Biochemist: How does this 80-residue minibinder sit on its target, human Neuralized-like protein 4 (NEURL4)?

The target sequence is: TLEFLENHGKNILLSNGNRTATRVASYNQGIVVINQPLVPQLLVQVRIDFLNRQWTSSLVLGVITCAPERLNFPASACALKRAAWLLRGRGVFHNGLKICEKFGPNLDTCPEGTILGLRLDSSGGLHLHVNGVDQGVAVPDVPQPCHALVDLYGQCEQVTIVNP

The starting binder is: SKYRVTIEVEGDPEALKYVALLIRWIAEKLGLKVEIEVKDGKLRITIEGLSEELAKELAEYLKLLAEDWGLKVEVKIEES

Co-folded model of the target and the binder:
Amino acid sequence: TLEFLENHGKNILLSNGNRTATRVASYNQGIVVINQPLVPQLLVQVRIDFLNRQWTSSLVLGVITCAPERLNFPASACALKRAAWLLRGRGVFHNGLKICEKFGPNLDTCPEGTILGLRLDSSGGLHLHVNGVDQGVAVPDVPQPCHALVDLYGQCEQVTIVNP
Amino acid sequence: SKYRVTIEVEGDPEALKYVALLIRWIAEKLGLKVEIEVKDGKLRITIEGLSEELAKELAEYLKLLAEDWGLKVEVKIEES
């Protein structure tokens, strides 16, 4: 079953059988990682449960390509300079470099209830899904194994894994 | 908007192939002109039309990317 790993950001509290992550302090230290690597037949889906609109930026979504169990997470996902492919706002980032200016919707404006999905295609391309709709290839060929990552940053205070 | 980054990489052919494909993808998404050529078993990649800040950022990114894949890398930035 898909769960968030016990290794996570310091401001995260896991609940609901480790399927719900809540950021309980500050605006950062909110990185969580899905326990199973992505494979082509797996669509990982999370729902945005709670947002605090006092912040201007919201969650970061993406993948890491290093082993997540012993990784020391930085305060925010955007500080990852290695092994990270991230979606932030409308941008796509790899190891801290913005590699695409506009992809998919602006994550900073996604409302509560939005279901965000990540999957790999047969060529290793990373796809974003928004409320069931494939947004296309965000990243062309992600090294495997890789794990889905969510950074409950800024506005985003709670997400839940909604896979069956 | 007047800078060029040139990177020369050599090493494992599969790693070179991946780096080249990724750089082409990045250049396409950022609207940058890229030229890739193979000479004497080395891959030379030239990216043009860069601001000074992006050239520096891209050069550092490319150097670290190549090293992560075990490639021998040389990078230079030139005003063009």

Structural biologist: All structures and binding effects here come from computer prediction, not experiment. On the binder's first helix, Y18 meets target D141 and P143, L22 target W85, W25 target P140, I26 and L30 target I99, and K29 target C100. On its second, E57 touches target L97, Y61 lies against target H94, N95 and L97, and D68 pairs with target R82.

Biochemist: The first trial is Y18N+L22M+W25M+L30H, replacing binder contacts with target D141, P143, W85, P140 and I99. What happens?

Structural biologist: Predicted binding is greatly reduced, and no reliable pose emerges. Losing aromatic bulk and adding polarity probably spoils the packing, though no single swap can be blamed.

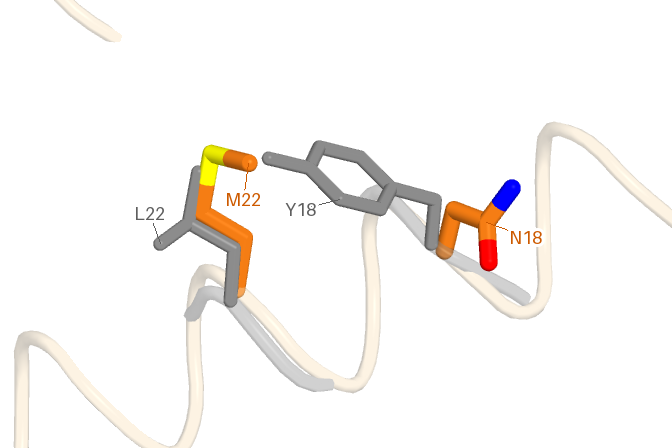
Binder swaps Y18N+L22M, with the old binder overlaid on the new pose; close-ups show old side chains gray, new ones orange and any target residues blue. These views use one predicted model apiece and draw its polar contacts as dashes; the text goes by what most predictions agree on, which may be fewer bonds.

Biochemist: And Y18K+W25I+K29L+L30P, where the old residues touch target D141, P143, P140, C100 and I99?

Structural biologist: Predicted binding is sharply reduced, with the binder's placement uncertain. The same aromatic rings are gone, and proline may disrupt the helix.

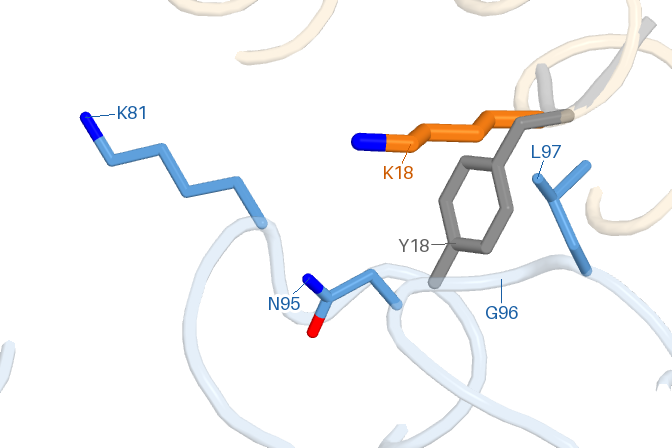
Y18K, with the old binder overlaid on the new pose, near target K81, N95, G96 and L97.

Biochemist: Next is E14R+L21R+L30M+L58M+D68E. Binder E14 and L21 lack steady contacts, L30 meets target I99, L58 grazes target L97, and D68 salt-bridges target R82.

Structural biologist: Predicted binding is greatly improved, and this becomes the parent sequence. R21 forms a salt bridge with target D141, M30 keeps target I99, and M58 settles against target L97. E68 trades the old salt bridge for packing against target R82 and A83, plus hydrogen bonds to target N95 and the A83 backbone. Binder W25 also gains target I99, and binder W69 target P143. Longer reach and complementary charge plausibly help, but the swaps' contributions are inseparable.

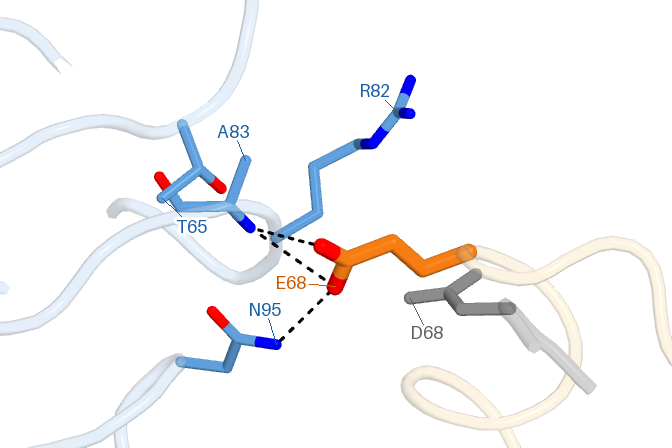
D68E beside target T65, R82, A83 and N95.

Biochemist: What about I47L, at a third-strand position with no steady target contact?

Structural biologist: Predicted binding is essentially unchanged, so the swap is dropped. The similar leucine makes no contact either.

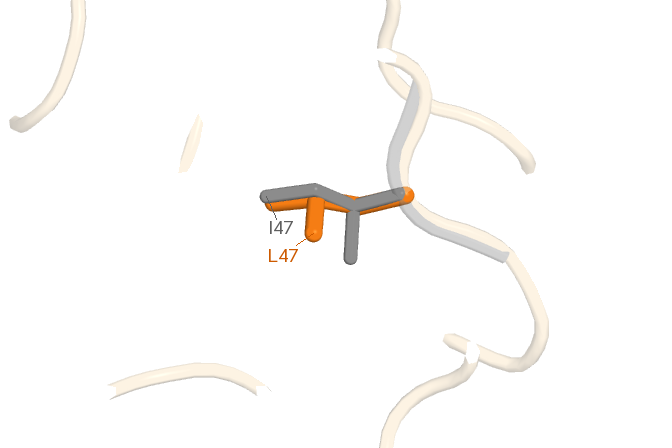
I47L in the binder.

Biochemist: And R14E+L54M? Binder R14 has no regular partner on the target, while L54 brushes target L97.

Structural biologist: That leaves predicted binding about the same, and the parent sequence stands. E14 stays free and M54 only skims target L97. Binder W25 picks up target V139, without evident benefit.

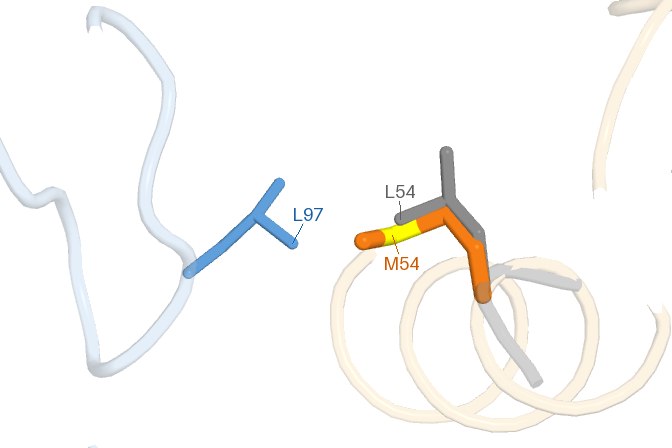
L54M beside target L97.

Biochemist: What does E79V do, at a fourth-strand position outside the interface?

Structural biologist: Predicted binding holds level, and E79 stays. Valine doesn't engage the target either.

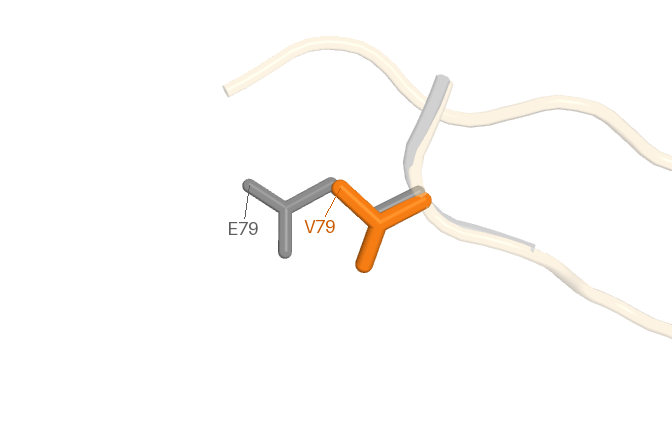
E79V in the binder.

Biochemist: Then R21N+W25M+Y61N. R21 pairs with target D141, W25 covers target I99 and P140, and Y61 hydrogen-bonds to target H94 while resting against it, N95 and L97.

Structural biologist: There is a large reduction in predicted binding, and no dependable pose. Smaller side chains probably give up charge pairing and aromatic packing across both helices.

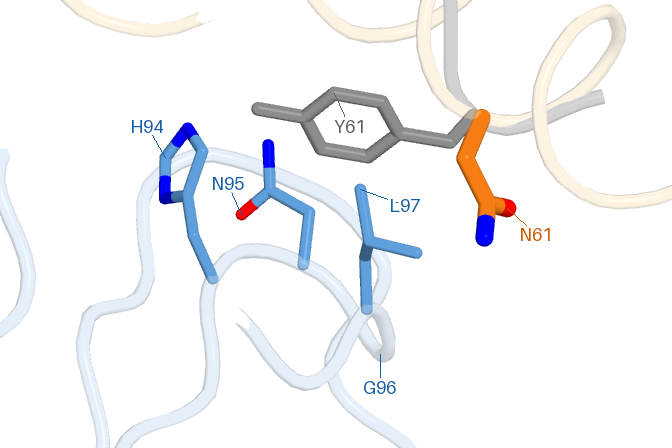
Y61N beside target H94, N95, G96 and L97.

Biochemist: How about V34L+I47L, both at strand positions lacking steady target contact?

Structural biologist: Predicted binding is slightly improved, and both are carried forward. Neither leucine engages the target, but binder W25 gains target W85, and binder K29 target I99. Since I47L alone is neutral, V34L or the combination may subtly adjust the fold.

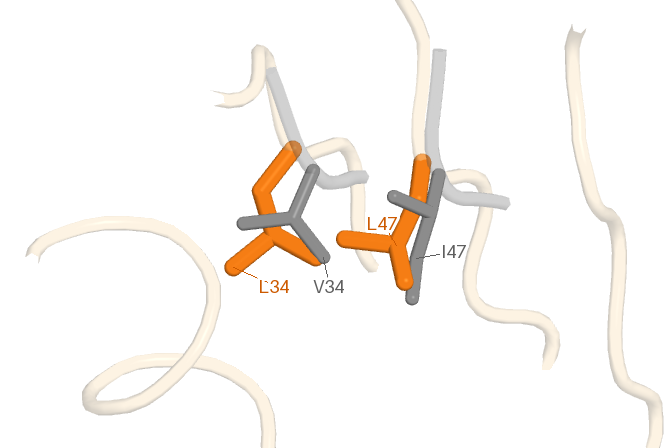
V34L+I47L in the binder.

Biochemist: Now K29W+Y61Q+W69V. K29 touches target I99, Y61 target H94, N95 and L97, and W69 target P143.

Structural biologist: Predicted binding is strongly reduced. The pose is too uncertain to read contacts from, but stripping rings from the second helix may cost packing, and tryptophan may fit poorly at 29.

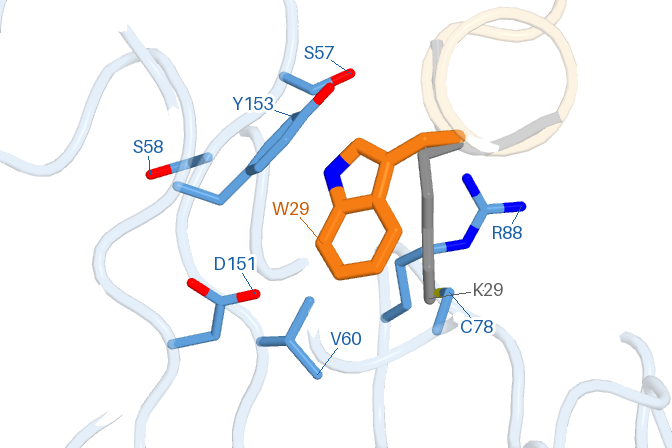
K29W, with the old binder overlaid on the new pose, near target residues including C78, R88, D151 and Y153.

Biochemist: What of R14E+G31R+K63A+E79L+S80E? None of the old residues consistently touches the target.

Structural biologist: Predicted binding is improved, making this the parent sequence. The new residues also lack steady contacts, so the interface doesn't explain the gain.

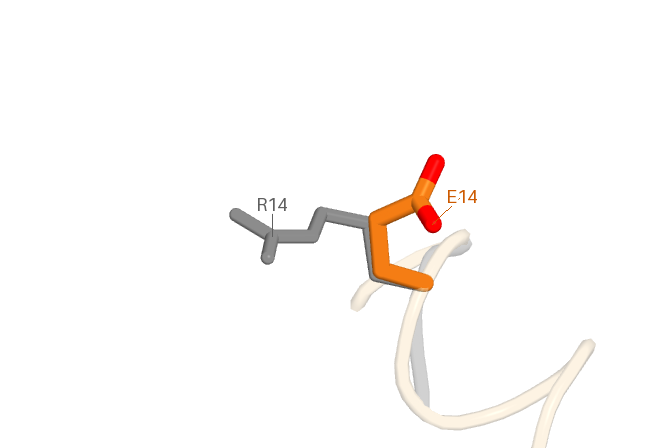
R14E in the binder.

Biochemist: And W25I alone? That tryptophan now spans target W85, I99, V139 and P140.

Structural biologist: Predicted binding is reduced. Isoleucine keeps only target P140, and binder Y18 loses its packing against target D141. A small branched side chain apparently cannot cover this hydrophobic patch as the broad indole ring does, so W25 stays.

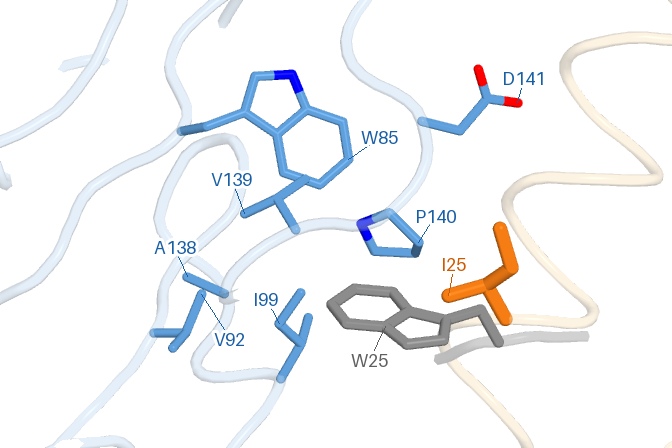
W25I among target W85, V92, I99, A138, V139, P140 and D141.

Biochemist: Next comes S1M+K2E+A63E, all at positions outside the interface.

Structural biologist: No real change in predicted binding follows, and none is kept. The replacements find no steady target partners.

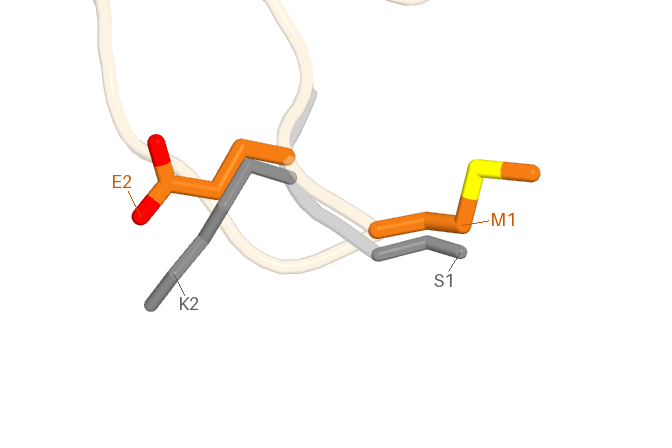
S1M+K2E in the binder.

Biochemist: What about I26V+K29Y+M30L? Each old residue touches target I99, and M30 now also meets target L97.

Structural biologist: Predicted binding is greatly reduced. V26 still meets target I99, and Y29 target I99 and C100, but L30 merely grazes target L97, K98 and I99. Binder E68 also loses its hydrogen bond to the target A83 backbone. Shorter side chains beside a bulky tyrosine may shift how the binder sits.

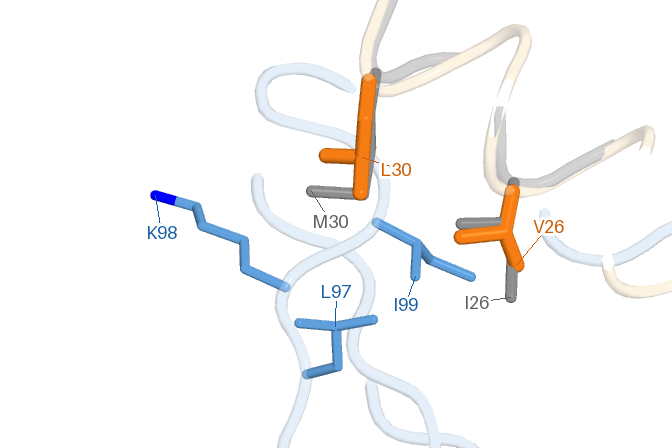
I26V+M30L beside target L97, K98 and I99.

Biochemist: And K56E+A63E, at second-helix positions without steady target contacts?

Structural biologist: Predicted binding is effectively unchanged, so the parent sequence remains. Neither glutamate engages the target, which may be why the added negative charge matters little.

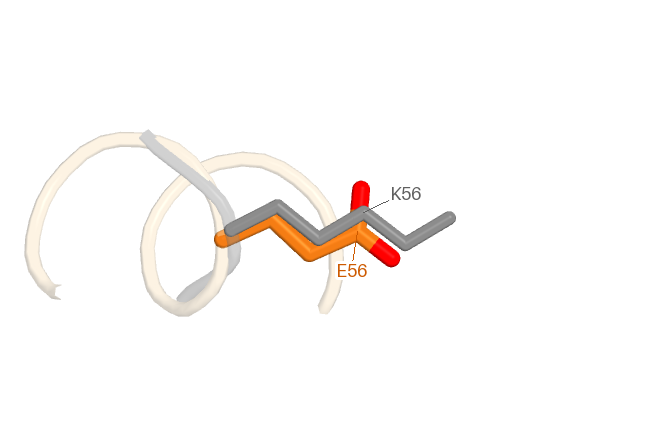
K56E in the binder.

Biochemist: Which design comes out best overall?

Structural biologist: The one carrying L21R+L30M+G31R+V34L+I47L+L58M+K63A+D68E+E79L+S80E, with position 14 back to glutamate. Its predicted binding is greatly improved over the start, and its interface is confidently modelled.

Its sequence is: SKYRVTIEVEGDPEALKYVARLIRWIAEKMRLKLEIEVKDGKLRITLEGLSEELAKEMAEYLALLAEEWGLKVEVKIELE

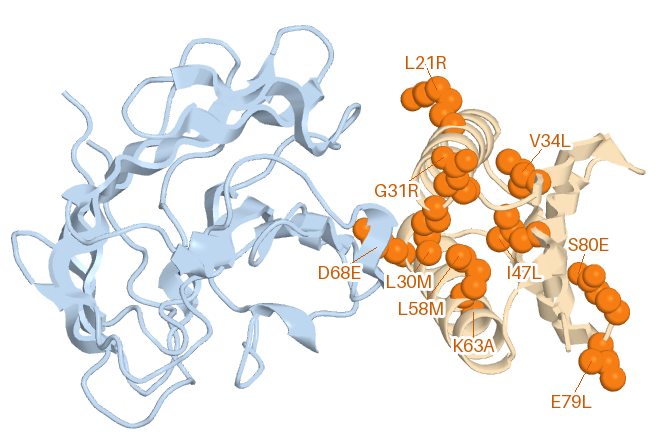
The whole final complex, with the target pale blue, the binder pale orange and side chains that differ from the start as orange spheres.

Biochemist: So what does this target want from a binder?

Structural biologist: The predictions favor two helices combining broad hydrophobic packing with polar anchors. On the first, the clearest case is the large aromatic W25, covering target W85, I99, V139 and P140. Hydrophobic L22, I26 and M30, with the long chain of K29, extend the packing across target W85, L97 and I99. Binder Y18 hydrogen-bonds to the backbone of target D141, while binder R21 complements that aspartate's charge.

On the second helix, they favor E57 and M58 against target L97, aromatic Y61 hydrogen-bonding to target H94, W69 against target P143, and the longer acid E68 reaching target A83 and N95. Apart from W25, these preferences rest on grouped swaps or modelled contacts alone.

They argue against shrinking the interface aromatics, and against combinations that put proline, histidine or leucine in at binder position 30 while altering neighboring contacts. Positions outside the interface appear much more tolerant.